The surface this nanobody covers on its target, a Rap1a immunity protein domain-containing protein from Massilia eurypsychrophila, is mostly helical, with exposed hydrophobic side chains set among polar ones and a tyrosine-bearing loop to one side. A structure prediction model produced every structure and binding outcome described here, and none was measured.

Target: MTGQQLVDQFLGPPEEYGKMSGRTYTYHQLAQGYLDGINDATEGKLWCYTGRWKPHERDSALILELSKLPAATLKGNAAPLVLEFLIKKYPCHTSPNPNQ

Starting nanobody: QVQLQESGGGLVQTGGSLRLSCKASGRTDGVVLVAWSRQAPGKQREFVASISVHSGITYYSGSVKGRFTVSRDNAKETVYLQMNDLKPEDSAVYYCAAKALPISPSEPGRYTYWGRGTQVTVSS

In silico complex, binder last:
Amino acid sequence: MTGQQLVDQFLGPPEEYGKMSGRTYTYHQLAQGYLDGINDATEGKLWCYTGRWKPHERDSALILELSKLPAATLKGNAAPLVLEFLIKKYPCHTSPNPNQ
Amino acid sequence: QVQLQESGGGLVQTGGSLRLSCKASGRTDGVVLVAWSRQAPGKQREFVASISVHSGITYYSGSVKGRFTVSRDNAKETVYLQMNDLKPEDSAVYYCAAKALPISPSEPGRYTYWGRGTQVTVSS
């Protein structure tokens, strides 16, 4: 899926903003499952989490950062965009105090 | 912690125009999407239009496409809905809504905020 599709699914379809419906939840869960798959395959190998976010809140903050990317960039595949952010933000290293 | 205030509603004749405004205040840094919805008496609320805050990408319902334009002035924290060629079936209370994502670990959560609405009435 594209970066824009991932952002849109995470937020839910625009046509459901005026509806209290389960489709927004379903699209969000699909987007969350996509992120969970990337995280499960790559955490500890390509990036090392030492921050203070809970995992699903970290994913929400990542979606905010993706939403700020240029529209042309968001037409590309979502997975490389997600990984680039995670690798840059959470590099693997041997620091004894990663919270600082 | 985002507050939304709609304005610009009123009475207009068929074929006329109105511009609605949605001013956002408070902690707006996490807002990623602003949408307009409407609700006529006895009907369910329906989506009208949306704009992505950072990309500027817009979406429209089929019933308003080509007649309505959503836009954003980032400096004023304001989203507009320009409504042209208004029809009696456009009569409704128009609401703006904002989706926000968390900006720090100390302020977690995913939120949808709603305005109080503004009445639009289109006379025959």

Numbering runs sequentially along each chain rather than by an antibody scheme. Edits are always to the binder, and each round builds on the best design so far, the template.

We begin in CDR3 with K99F+I103G+P105A. K99 hydrogen-bonds to the backbone of target L11 and rests on target Y17, I103 grazes target W53 and L64, and P105 lies against target R52 and W53. Under these edits, predicted binding is worse, so the template stays. No reliable pose emerges. Losing the lysine's hydrogen bond while loosening the loop could be responsible, but the edits cannot be separated.

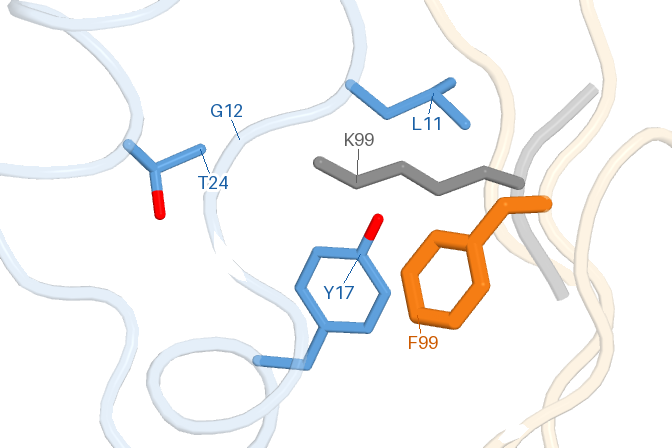
K99F beside target L11, G12, Y17 and T24, with the old side chain gray, the new one orange and target residues blue. The close-ups each come from a single predicted structure, whose polar contacts are dashed; the description keeps to bonds found in a majority of the models.

Next comes V32S+L101M. V32, in CDR1, touches target L11, while L101, in CDR3, sits among target F10, L11, I63 and L64. This form is predicted to perform far worse than the template and is dropped. The model cannot place it with confidence. A polar serine and a more flexible methionine may fit this greasy patch less snugly.

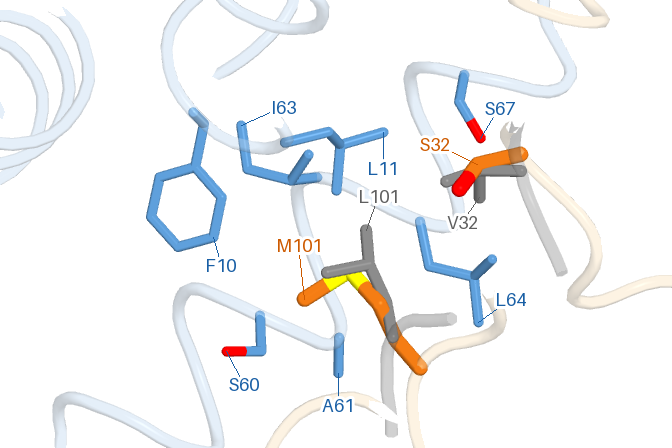
L101M and V32S with target F10, L11, S60, I63 and L64.

L33Y+S55G+L101N changes that leucine again, along with L33, which meets target Y17 from CDR1, and S55, which brushes target Q4 from CDR2. Computed binding comes out far weaker than for the template, which stands. Again the pose is uncertain. An amide among hydrophobic side chains is a plausible cost, though either other edit could contribute.

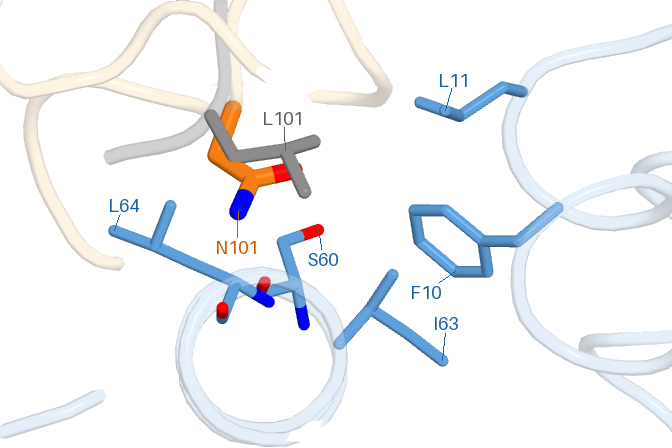
L101N near target F10, L11, I63 and L64, with the variant laid onto the earlier design's pose.

I57L alters a CDR2 residue lying against target Q4. The predicted verdict is essentially unchanged binding, and we keep isoleucine. Leucine makes the same contact, suggesting that this spot cares little where the side chain branches.

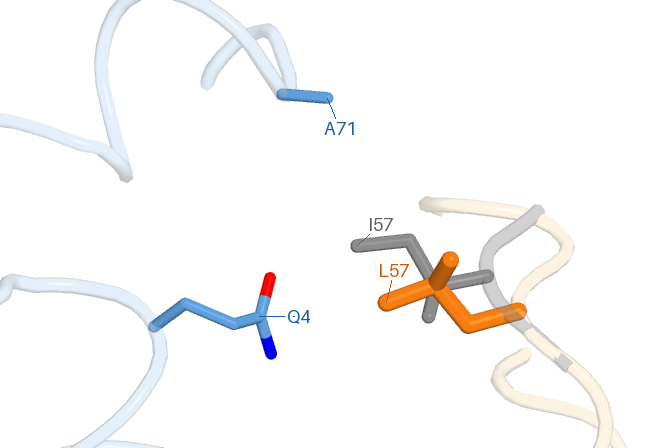
I57L with target Q4 and A71.

L101A+G109R pairs the leucine in the hydrophobic patch with a CDR3 glycine that only skims target E57. In the model, the binder appears to bind far less tightly, and both edits are discarded. There is no trustworthy pose to inspect. Alanine may leave the patch underfilled, and arginine may not fit where glycine did.

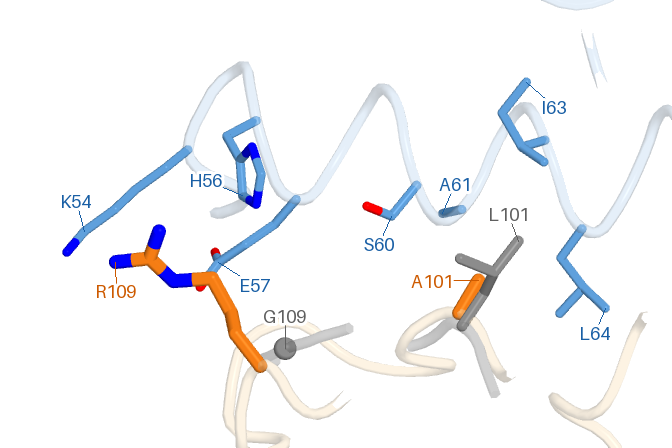
L101A and G109R with target H56, E57, S60, I63 and L64.

E107Y replaces a CDR3 glutamate that has no consistent contact with the target. Under this edit, predicted binding is better, and it enters the template. The tyrosine has no consistent partner either. Elsewhere, binder R110 picks up target S60 and binder W114 leaves target Y17. These contacts do not really explain the gain, though removing a negative charge from a loop that passes target E57 might help.

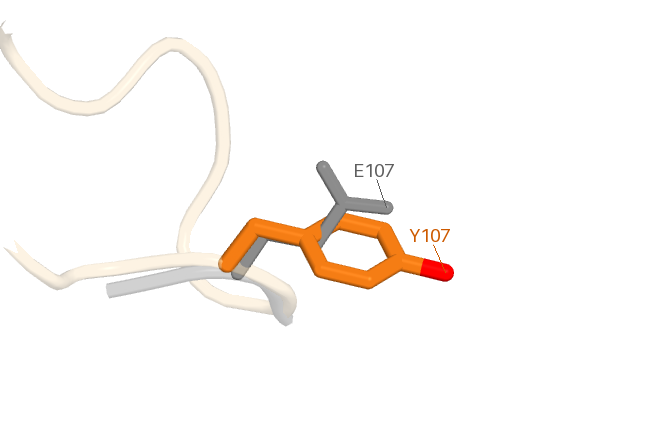
E107Y, with no target residue close enough to be drawn.

G30N+S52F+S106R spans all three CDRs. G30 grazes target L64, S52 has no steady partner, and S106 brushes target R52. This form is predicted to perform better than the template and replaces it. F52 now rests on target V7 and L11, while N30 and R106 only skim target L64 and Y25, respectively. The pose shifts: binder L101 trades target L11 for S60, and binder I103 reaches target F10 and H28. Covering exposed hydrophobic surface with a ring is the likeliest benefit, though this round does not isolate it.

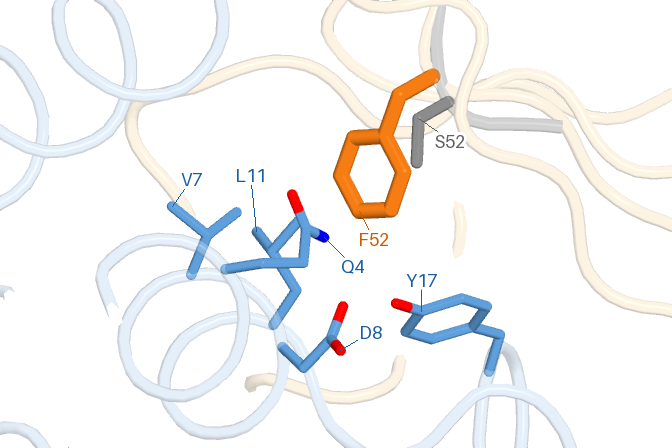
S52F with target Q4, V7, D8, L11 and Y17.

Now we try K99I+P105G. In the current pose, K99 touches target L11 and hydrogen-bonds to its backbone, while P105 lies on target H56. Computed binding comes out stronger than for the template, and both edits are carried forward. I99 settles against target Y17, and G105 has no steady contact. The backbone of binder I103 gains a hydrogen bond to target S60, binder P102 meets that same serine, and binder S55 reaches target A71. The lysine's bond is evidently dispensable here. Isoleucine may suit the aromatic neighbor, glycine may let the loop reseat, or both.

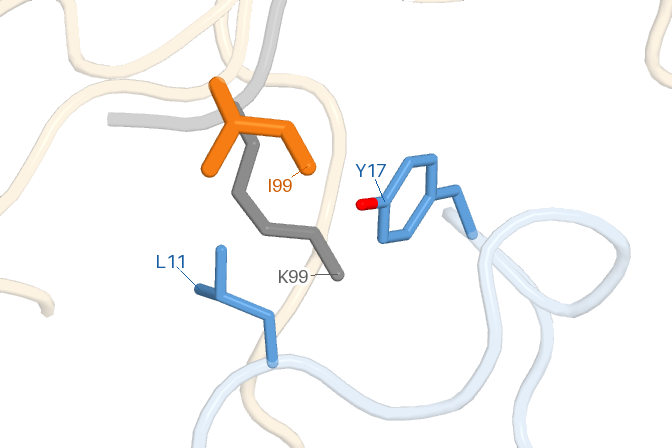
K99I with target L11 and Y17.

I103V+R106S+P108S stays within CDR3. I103 makes that backbone bond to target S60, R106 has no regular partner, and P108 lies against target F10 and H28. The predicted verdict is about the same binding, so the template is retained. V103 keeps the bond, as a main-chain interaction can, and S106 remains free. S108 still touches target F10 and adds a hydrogen bond to its backbone, with no evident net benefit.

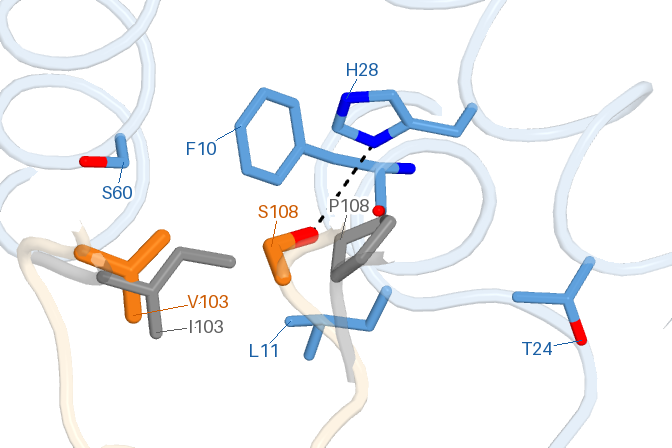
P108S and I103V with target F10, L11, H28 and S60.

In S50D+Y111L, the CDR2 serine only grazes target Y17, whereas the CDR3 tyrosine lies against target Y17 and G18. The modelled binder appears to bind far less tightly, and the pair is rejected. Neither new residue holds a contact, the pose moves, and binder I103 loses its bond to target S60. Losing the ring against the target's loop could explain this, as could placing a charge near its tyrosine.

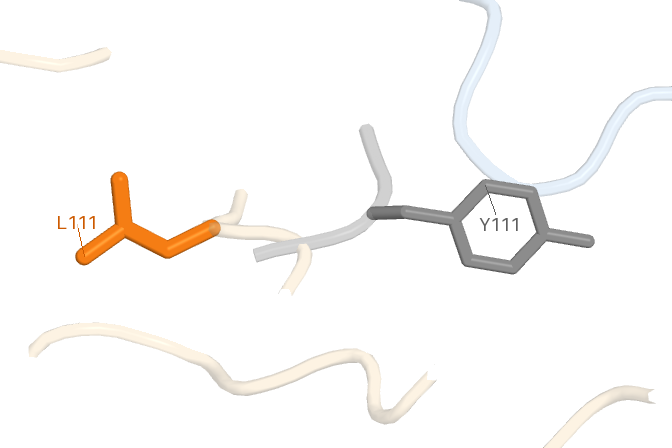
Y111L, with the old binder laid onto the new pose and no target residue close enough to be drawn.

Then comes S55T+Y107P. S55 touches target A71, and Y107 by now rests on target M20 and Y25. Under these edits, predicted binding is much worse, and the template holds. T55 keeps its contact, but P107 has none. The binder shifts, and although its R110 gains hydrogen bonds to the backbone of target L11 and K19, its I103 loses the bond to target S60. I suspect proline distorts CDR3, but threonine is not cleared.

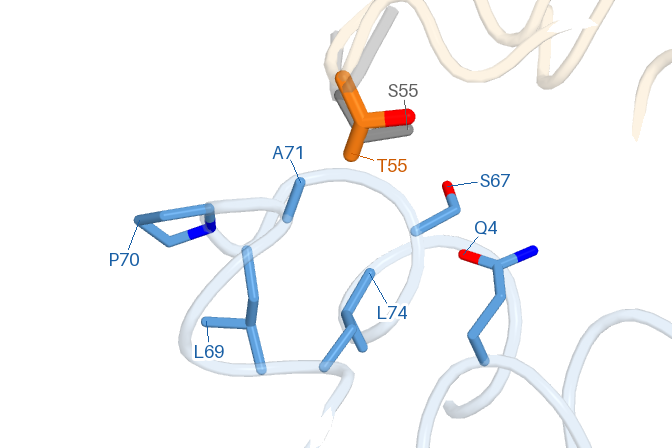
S55T with target Q4, S67, P70, A71 and L74.

Y107R changes only the tyrosine that lies on target M20 and Y25. This form is predicted to perform on a par with the template and is not adopted. Arginine holds neither contact, while binder R106 finds target H56 and binder P108 leaves target F10. The ring thus seems optional, which fits the idea that the earlier gain came from removing glutamate.

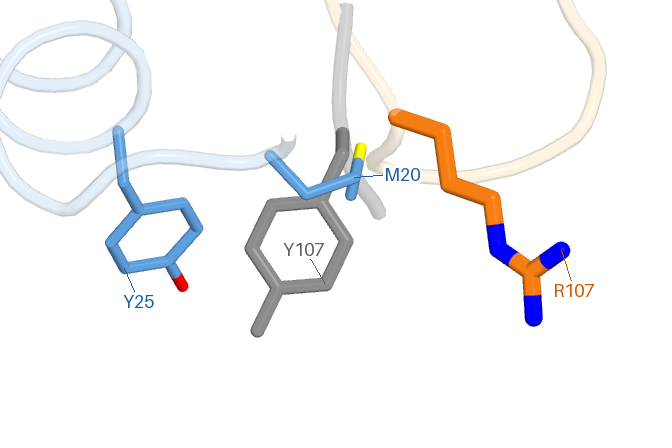
Y107R with target M20 and Y25.

Y107V+P108A alters the same tyrosine and the neighboring proline, which sits on target F10 and H28. Computed binding comes out about equal to the template's, so nothing is carried forward. V107 retains target M20, and A108 touches target F10 and L11. Smaller nonpolar side chains apparently serve this stretch adequately.

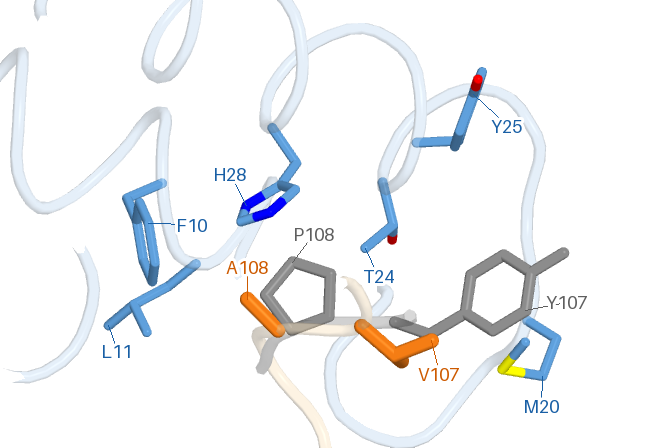
P108A and Y107V with target F10, L11, M20, Y25 and H28.

Y59H+I99P+G109N changes Y59, in CDR2, which hydrogen-bonds to target D8 and lies against D8 and P14. It also changes I99, which meets target Y17, and G109, which forms a backbone-to-backbone hydrogen bond with target G18. The predicted verdict is sharply reduced binding, and the template stays. H59 keeps only target P14, P99 has no steady contact, and N109 merely brushes target M20. With both hydrogen bonds and the isoleucine's packing gone together, the blame cannot be apportioned.

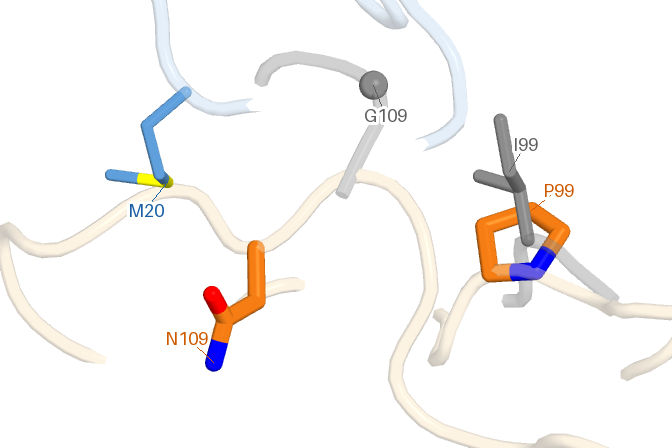
G109N and I99P, with the old binder laid onto the new pose and target M20 drawn.

F52M replaces the CDR2 ring that covers target V7 and L11. In the model, the binder appears to bind less tightly, so phenylalanine remains. Methionine only skims target Q4, V7, D8 and L11. Since this edit stands alone, it supports a real contribution from F52, probably because a broad, rigid ring covers this helix face better than a flexible chain.

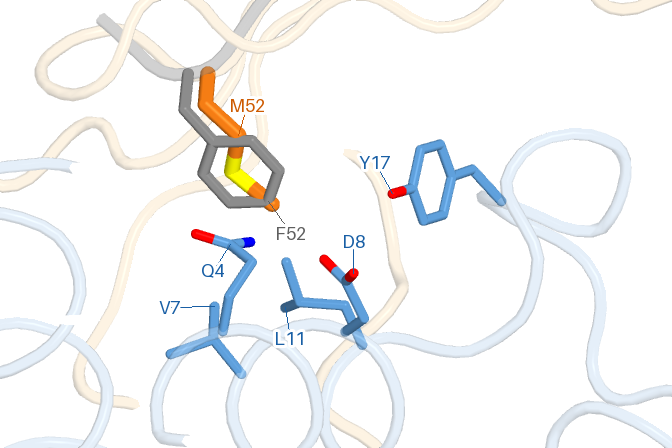
F52M with target Q4, V7, D8, L11 and Y17.

L101Y changes the leucine, which in this template contacts target I63 and L64. Under this edit, predicted binding is largely unaffected, and we keep leucine. Tyrosine holds on to target L64 and lies across S60 and A61. A large ring can apparently stand in here. The earlier methionine, asparagine and alanine all came with other edits and on the starting design, so they do not show that leucine is required.

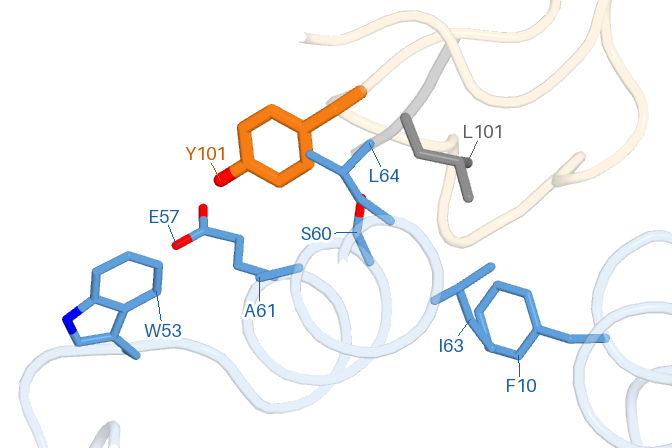
L101Y with target S60, A61, I63 and L64.

P102A changes the adjacent proline, which sits on target S60 and A61. This form is predicted to perform worse than the template and is set aside. Alanine only grazes target S60. Binder I103 now leans on target S60 and A61 but loses its backbone hydrogen bond. Proline probably both supplies packing and holds the main chain in position for that bond.

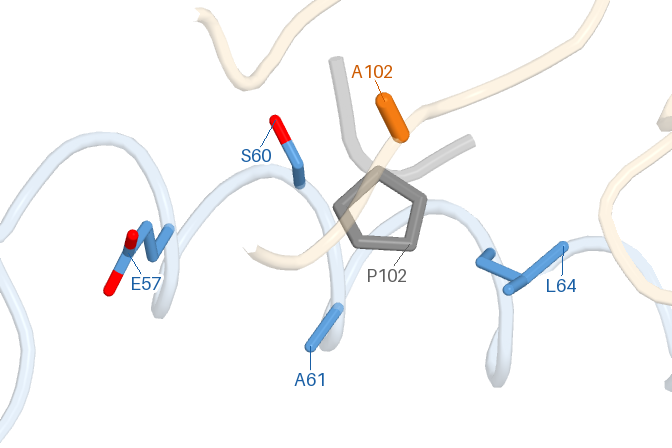
P102A with target E57, S60, A61 and L64.

V32G+P102I replaces the same proline along with V32, which now rests on target L64. Computed binding comes out far weaker than for the template, which is kept. G32 just brushes target L11, and I102 just brushes target S60. The pose shifts, the bond from binder I103 disappears, and binder S55 and I57 leave target A71. Extra bulk does not seem to replace proline's shape, though removing the valine may add to the damage.

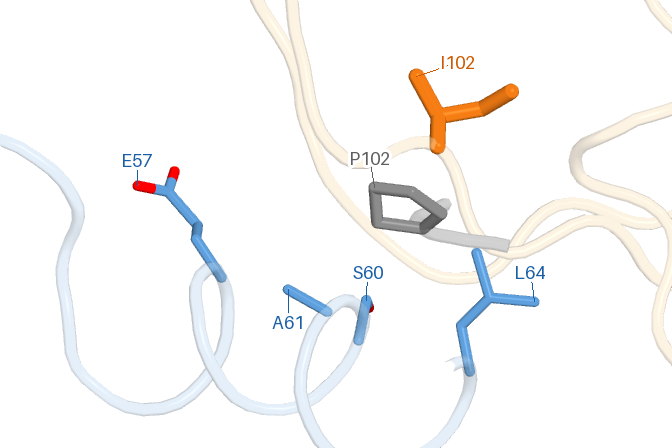
P102I with target E57, S60, A61 and L64.

The best design overall is therefore the template from round eight, carrying G30N+S52F+K99I+P105G+S106R+E107Y. It is predicted to bind far better than the starting nanobody, and its interface is modelled with confidence.

Final nanobody: QVQLQESGGGLVQTGGSLRLSCKASGRTDNVVLVAWSRQAPGKQREFVASIFVHSGITYYSGSVKGRFTVSRDNAKETVYLQMNDLKPEDSAVYYCAAIALPISGRYPGRYTYWGRGTQVTVSS

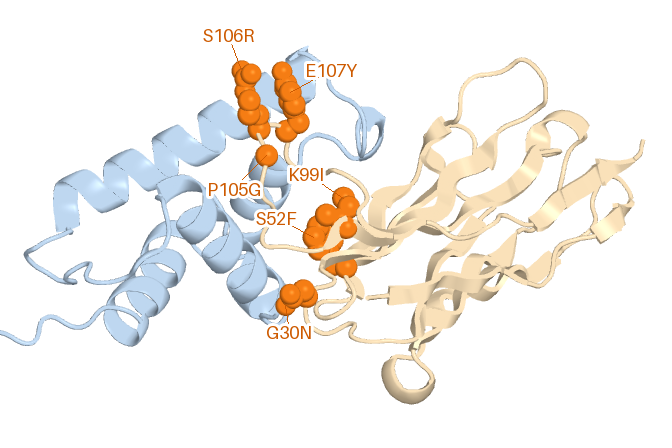
The whole final complex, with the target pale blue, the binder pale orange and side chains that differ from the start as orange spheres.

The predictions favor a binder that covers this target's exposed hydrophobic patches and fits a well-shaped CDR3 against its helix. The clearest preferences, each backed by a single edit, are phenylalanine at binder position 52, over target V7 and L11, and proline at 102, against target S60 and A61. That proline appears to support the backbone hydrogen bond from binder residue 103 to target S60. Binder position 101 accepts a substantial side chain, leucine or tyrosine, against target L64.

Grouped edits give weaker support for keeping binder V32 on target L64, I99 and Y111 on target Y17, Y59 bonded to target D8, and G109 paired with target G18. Binder positions 57, 106, 107 and 108 and the side chain at 103 allow more freedom. The predictions argue against glutamate at 107 and, less certainly, against proline at 99 or 107, aspartate at 50, and small or polar residues at 32 and 101.